# Reshaping a nanobody against an acyl-CoA thioesterase

Target, an acyl-CoA thioesterase from Oscillospiraceae: MITSVFKLTVRGYELDSFGHVNNAVYLQYAEEAKWHFFSESKTLGVIEDLGLFPIILENKLRYMHELKMHDEVRIETTWSTKGKTLHFIHTIYNETENVKSCVVKGTIAFVDHERIMHDIPDELLQLEILQK

Starting nanobody: QVQLVESGGGLVQAGGSLRLSCAASGILSGINVMGWYRQAPGKERELVAGIPTRIDSPYYADSVKGRFTISRDNAKNTVYLQMNSLKPEDTAVYYCAAGRWFSGPPSYWGQGTQVTVSS

The predicted pose of the binder on its target:
Amino acid sequence: MITSVFKLTVRGYELDSFGHVNNAVYLQYAEEAKWHFFSESKTLGVIEDLGLFPIILENKLRYMHELKMHDEVRIETTWSTKGKTLHFIHTIYNETENVKSCVVKGTIAFVDHERIMHDIPDELLQLEILQK
Amino acid sequence: QVQLVESGGGLVQAGGSLRLSCAASGILSGINVMGWYRQAPGKERELVAGIPTRIDSPYYADSVKGRFTISRDNAKNTVYLQMNSLKPEDTAVYYCAAGRWFSGPPSYWGQGTQVTVSS
């Protein structure tokens, strides 16, 4: 299965009072991984030029191991499609401690300005990572 | 709770250039993308360009690629649209917009600034 990869280093302002990355910050890391995918695939403008916008319908997080200040983080994302929705799995690794930190699963739909759902744009379906 | 103020519109001859500015103020924590849309009389509002606030990955509508450049000054919370090789078809009200990508269409809009390109 083809995956996209994104890396970052934890910063201090992302920490809770225990010195661990705040639970909500994992969604921000997942969002950065999605930005990386759409930017690298050069599909951001194509989607909006069709009058469409992505909307996250669902996020499900499972926390496994903390992240601390200066930890190196790798996020591997797998993408799939079902009907009119994109499905993602972000696997967030603590590379400093070589363990899985969190898994974020969810779905994305594409809506117009009136928030009416449309099919996944063909330009996205042509990407190798989404080929079926 | 976000205010967007555009400036820089005006009248210009075909082939000319203009630079639009959009200053953002208020509570900006919920915003991760800013951009420009335009609306000509009798037409629907359409994308011109967008830029994420944390990643240098601008994107453009096909009709303006190679002619327009969007840029960002994070210290001033301001985005710019450099419009070169302007055509009469670029005549429109240009709106600054801001929102959170993956949450649908932009939530915040400026008042608009008129750009008129004469032949």

The site on the target spans helical residues (including Glu31, Trp35, Phe38 and Glu48), a largely hydrophobic strand from Phe53 to Ile56, and loops carrying Leu44, His113 and Arg115. Of the nanobody's three binding loops, CDR1 and CDR2 gather around target Trp35, while CDR3 reaches from the helical surface along the strand. Numbering is sequential along each chain and follows no antibody scheme.

All structures and binding outcomes here are computer predictions, not measurements. Each mutant is built on and compared with the incumbent, the best design so far.

## 1. Trp101Tyr

For the Trp101Tyr mutant, the predicted strength of binding shrinks sharply. Trp101, in CDR3, lies against target Trp35, Phe38, Leu44 and Pro54. A smaller, more polar tyrosine might cover this hydrophobic patch less well in the starting design, but the mutant has no reliable pose to confirm it.

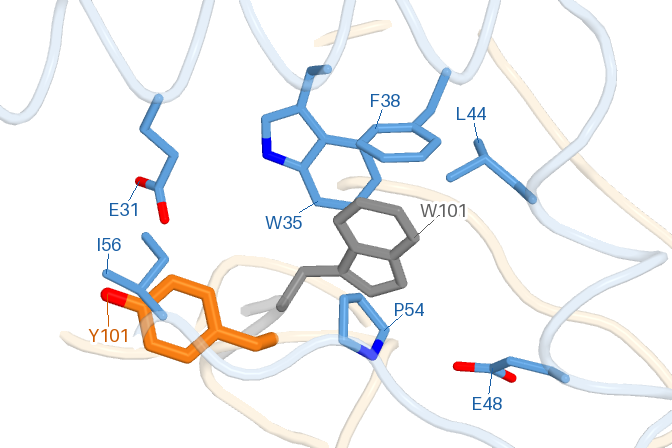
Trp101Tyr laid onto the earlier pose, with the old side chain gray, the new one orange, and target residues including Trp35, Phe38 and Leu44 blue. Each close-up shows one of several predicted models, with close polar atoms joined by dashes; only those that persist from model to model count as bonds in the text.

## 2. Asn32Ser and Gly104Tyr

For predicted binding, Asn32Ser with Gly104Tyr is highly detrimental. Asn32, in CDR1, hydrogen-bonds to target Glu31 and touches Trp35, while Gly104, in CDR3, pairs backbone to backbone with target Pro54. The model cannot place the mutant with confidence, and neither swap can be blamed alone.

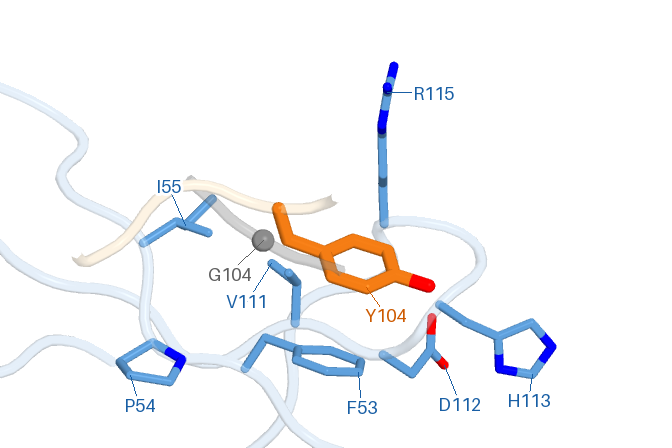
Gly104Tyr beside target Phe53, Pro54 and Arg115.

## 3. Pro105Tyr

In this model, Pro105Tyr appears to leave the nanobody far worse at binding. Pro105, in CDR3, nestles against target Phe53, His113 and Arg115. No dependable pose emerges with tyrosine, which may be too bulky and also gives up proline's restraint on the backbone.

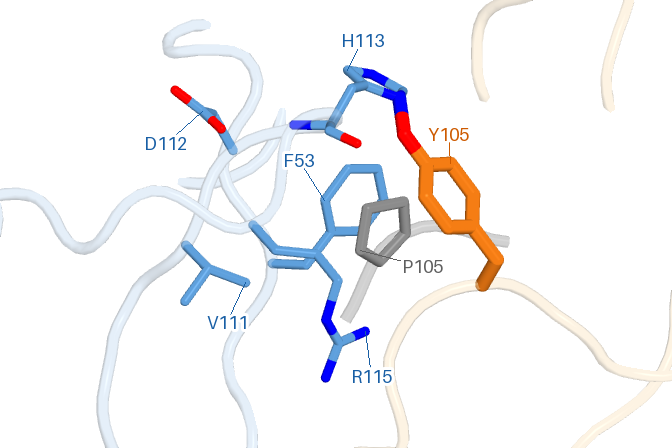
Pro105Tyr with target Phe53, His113 and Arg115.

## 4. Gly104Asn

With Gly104Asn, the direction of predicted binding is steeply downward. The mutant's placement is uncertain, but the incumbent offers a clue: its Gly104 sits close enough to hydrogen-bond to the backbone of target Pro54, possibly leaving no room for a side chain.

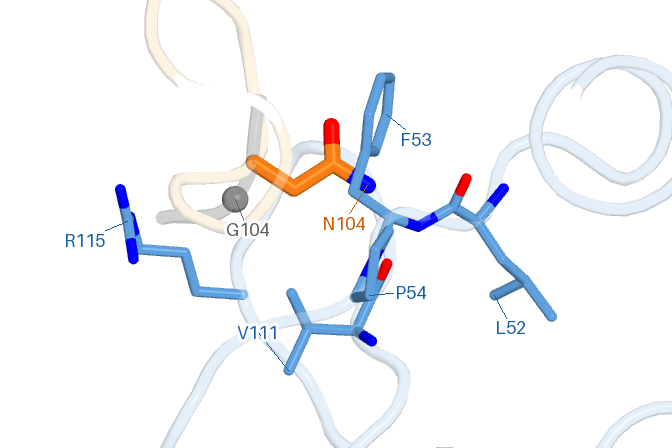
Gly104Asn laid onto the earlier pose, near target Phe53, Pro54 and Val111.

## 5. Pro106Val

Looking at Pro106Val, the computed verdict is strongly unfavorable. Pro106, in CDR3, rests on target Phe53. Valine is also small and nonpolar, yet yields no trustworthy pose, suggesting that proline's ring or its hold on the loop matters more than hydrophobicity alone.

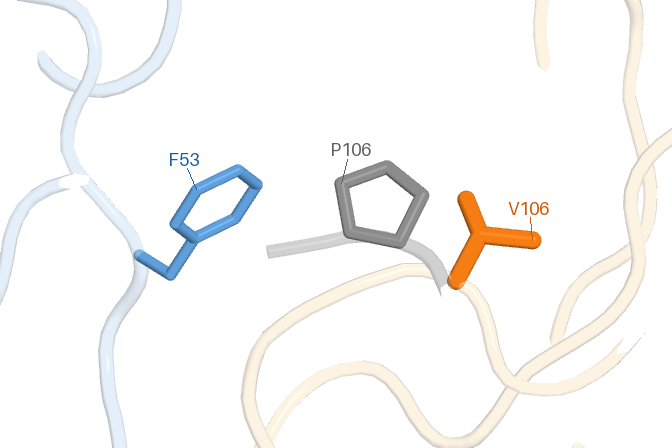
Pro106Val next to target Phe53.

## 6. Gly104Asp

For the Gly104Asp mutant, modelled binding strength falls a long way. The backbone pairing with target Pro54 gives way to an unresolved pose. Neutral asparagine fares similarly, so the likely trouble is side-chain bulk or the loss of glycine's backbone freedom, more than charge.

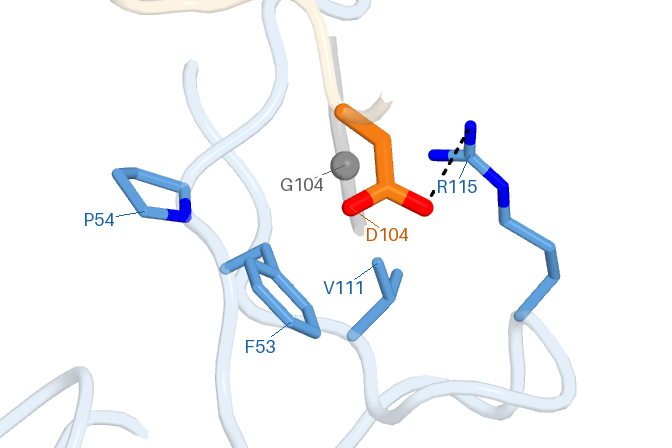
Gly104Asp among target Phe53, Pro54, Val111 and Arg115.

## 7. Pro105Met

For binding to the target, Pro105Met is predicted to be very detrimental. Flexible methionine could in principle adapt to target Phe53, His113 and Arg115, but no convincing pose results. Together with the tyrosine mutant, this points to a need for proline's compact, rigid shape. The starting design remains the incumbent.

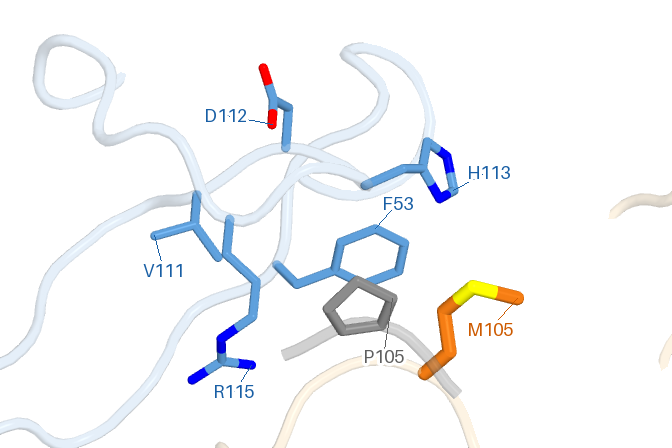
Pro105Met alongside target Phe53, His113 and Arg115.

## 8. Asn32Asp

In this model, Asn32Asp appears to leave the nanobody better at binding, and the mutant becomes the incumbent. Aspartate keeps the contact with target Trp35 but trades the hydrogen bond to Glu31 for a close approach of two negative charges, normally a penalty. Elsewhere, framework Trp109 now meets target His113. The local contacts do not explain the gain, though a subtle resettling of the interface might.

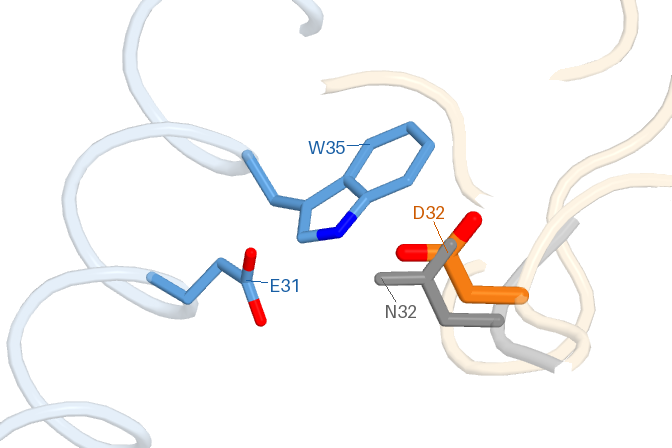
Asn32Asp with target Glu31 and Trp35.

## 9. Arg100Gly and Ser103Met

With Arg100Gly and Ser103Met, both in CDR3, predicted binding moves downward. Arg100 forms a salt bridge with target Glu31, whereas glycine finds no lasting partner. Met103 retains serine's backbone hydrogen bond to target Arg115, and framework Trp109 leaves target His113. The lost bridge, a looser loop or methionine's bulk could each contribute. Neither swap is kept.

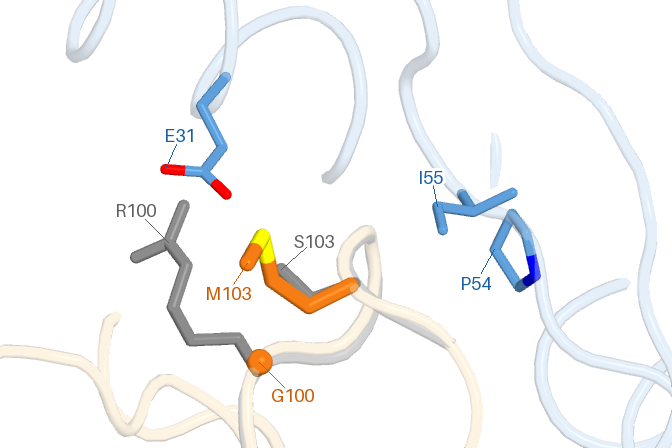
Arg100Gly and Ser103Met near target Glu31, Pro54 and Ile55.

## 10. Trp101Tyr

Looking at Trp101Tyr on the Asp32 background, the computed verdict is favorable, and the swap is carried forward. Like tryptophan in this background, tyrosine touches target Trp35, Leu44 and Pro54 and hydrogen-bonds to Glu48. It gives up target Phe38 and Ile47 but now also leans on Glu48, which loses its contacts with nanobody Tyr37 and Tyr59.

These exchanges do not obviously add up to a gain. Only Asn32Asp separates this mutant from the first, so the same swap can have opposite effects in nearly identical designs.

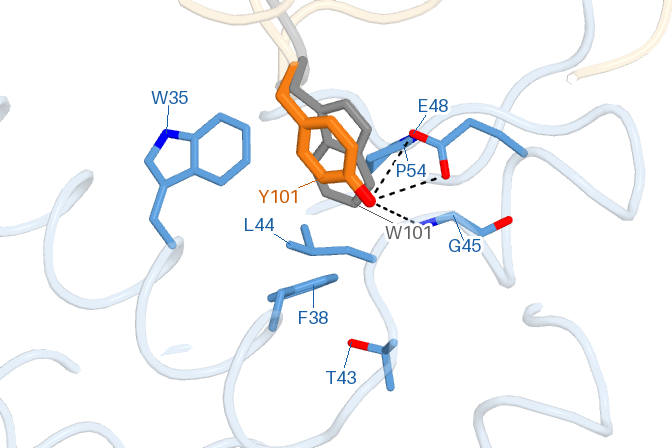
Trp101Tyr amid target Trp35, Leu44, Glu48 and Pro54.

## 11. Phe102Leu

For the Phe102Leu mutant, the expected strength of binding shrinks greatly. Phe102, in CDR3, contacts target Lys34, Trp35, Phe38, Pro54 and Ile56. Leucine preserves the backbone pairing with Ile56 but no longer reaches the two aromatic residues, and neighboring Tyr101 loses its hold on target Glu48. The broad phenyl ring seems needed to span helix and strand.

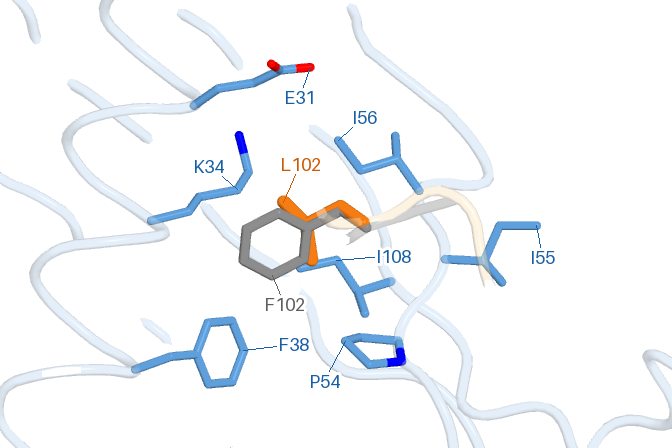
Phe102Leu with target Lys34, Phe38, Pro54 and Ile56.

## 12. Tyr59Arg and Gly104Pro

For modelled binding, Tyr59Arg with Gly104Pro is severely detrimental. Tyr59, in CDR2, covers target Leu44 and Gly45, and Gly104 pairs with target Pro54; the mutant has no credible pose. Proline restricts the backbone and lacks an amide hydrogen, making it a plausible culprit, but arginine's effect cannot be separated out.

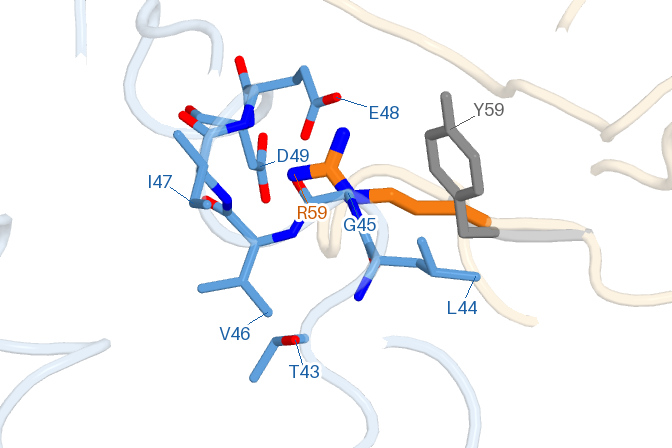
Tyr59Arg laid onto the earlier pose, by target Leu44, Gly45 and Glu48.

## 13. Ile55Leu and Arg100Ser

In this model, Ile55Leu with Arg100Ser appears to improve binding, and both swaps enter the incumbent. In CDR2, leucine keeps isoleucine's contact with target Trp35 and extends to His36, perhaps because it branches farther from the backbone. Ser100 gives up the salt bridge to target Glu31 and makes no stable contact. Nanobody Tyr37 also gains contact with target His113, and nanobody Tyr59 with target Glu48.

Neither swap earns the credit alone, but the salt bridge is evidently dispensable in this combination.

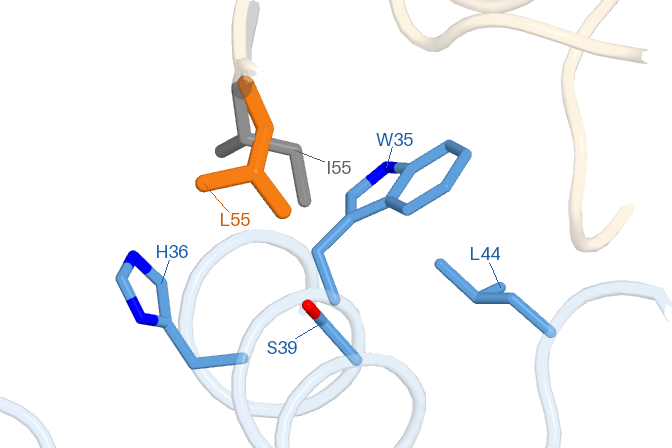
The nanobody's Ile55Leu beside target Trp35, His36 and Ser39.

## 14. Ser103Ile

With Ser103Ile, predicted binding heads sharply downward. Ser103 hydrogen-bonds to target Arg115 through its backbone, which might suggest that its side chain is free to vary. Yet the mutant cannot be reliably positioned. A bulky, beta-branched residue may distort the loop between the strand-pairing Phe102 and Gly104.

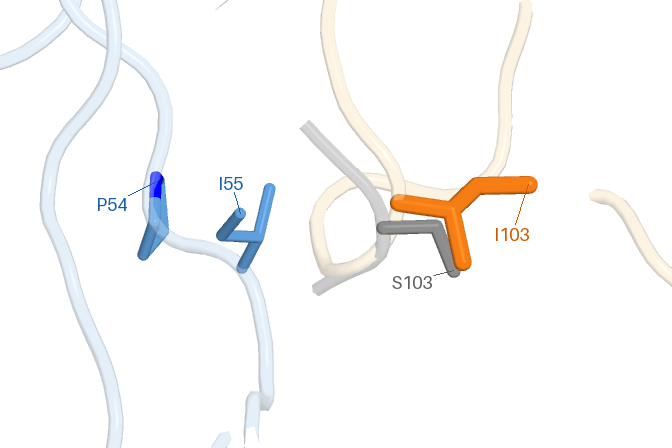
Ser103Ile near target Pro54 and Ile55.

## 15. Ser103Tyr

Looking at Ser103Tyr, the predicted verdict is heavily unfavorable. Tyrosine keeps the backbone bond to target Arg115, adds a hydrogen bond to Glu31 and touches Ile56, and framework Tyr37 regains its bond to target Glu48. However, nanobody Asp32, Tyr37 and Leu47 lose their packing against target Trp35, His113 and Asp49, respectively. Accommodating the ring may cost more across the interface than it gains locally.

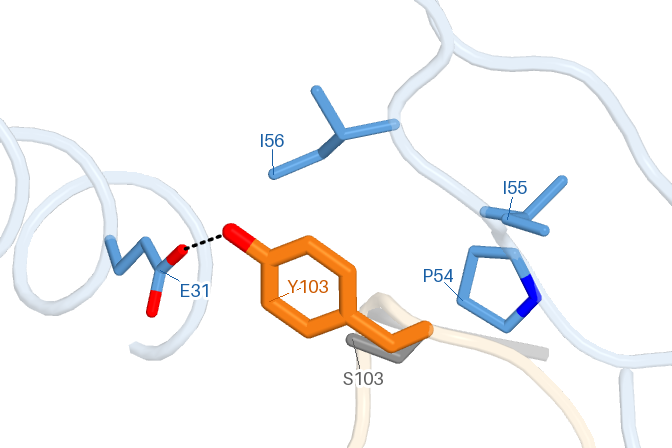
Ser103Tyr with target Glu31, Ile55 and Ile56.

## 16. Phe102Gln

For the Phe102Gln mutant, computed binding strength drops steeply. The nanobody adopts a different pose, in which glutamine touches target Ile55 and hydrogen-bonds to Arg115 and the backbone of Ile56. Phenylalanine's broad packing and backbone pairing are gone, and the new polar contacts apparently cannot replace them.

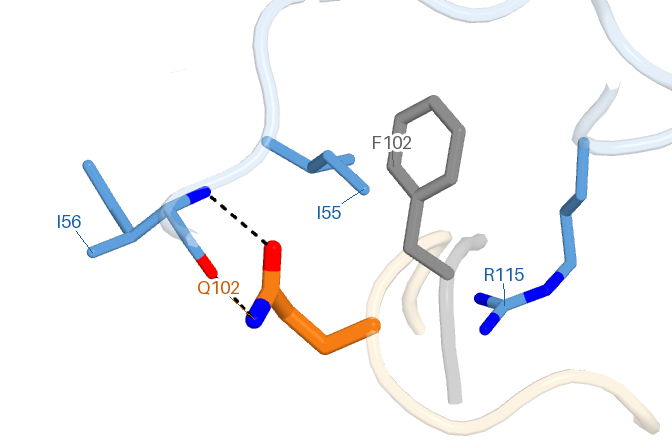
Phe102Gln with the old binder laid onto the new pose, near target Ile55, Ile56 and Arg115.

## The resulting design

The overall best is mutant 13, which carries Asn32Asp, Ile55Leu, Arg100Ser and Trp101Tyr and is predicted to bind far better than the starting nanobody.

Final sequence: QVQLVESGGGLVQAGGSLRLSCAASGILSGIDVMGWYRQAPGKERELVAGIPTRLDSPYYADSVKGRFTISRDNAKNTVYLQMNSLKPEDTAVYYCAAGSYFSGPPSYWGQGTQVTVSS

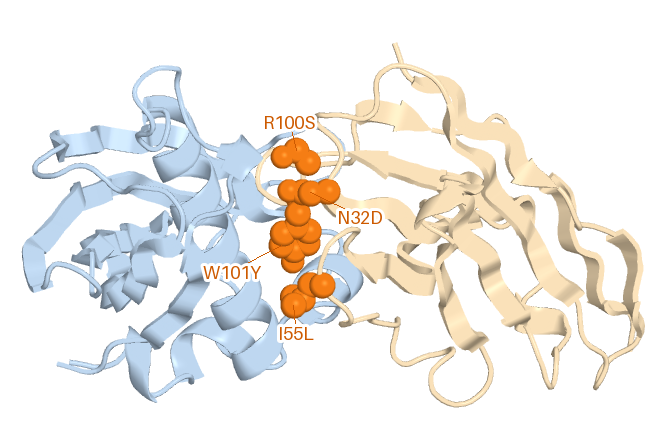
The whole final complex, with the target pale blue, the nanobody pale orange and the changed side chains as orange spheres.

## What this target wants

The predictions favor a CDR3 that fits closely along the target's strand, with nanobody residues 102 and 104 pairing to its backbone. They prefer aromatic Phe102 spanning strand and helix, small Ser103, glycine at 104, and prolines at 105 and 106 against target Phe53.

There is more room for change around target Trp35. Here the predictions favor aspartate at nanobody position 32 and an aromatic residue at 101, with tyrosine preferred only once Asp32 is present. Leu55 and Ser100 are favored as a pair.

They argue against enlarging residues 103 or 104, replacing either proline, or exchanging the Phe102 ring for an aliphatic or polar side chain, even when the swap brings new hydrogen bonds.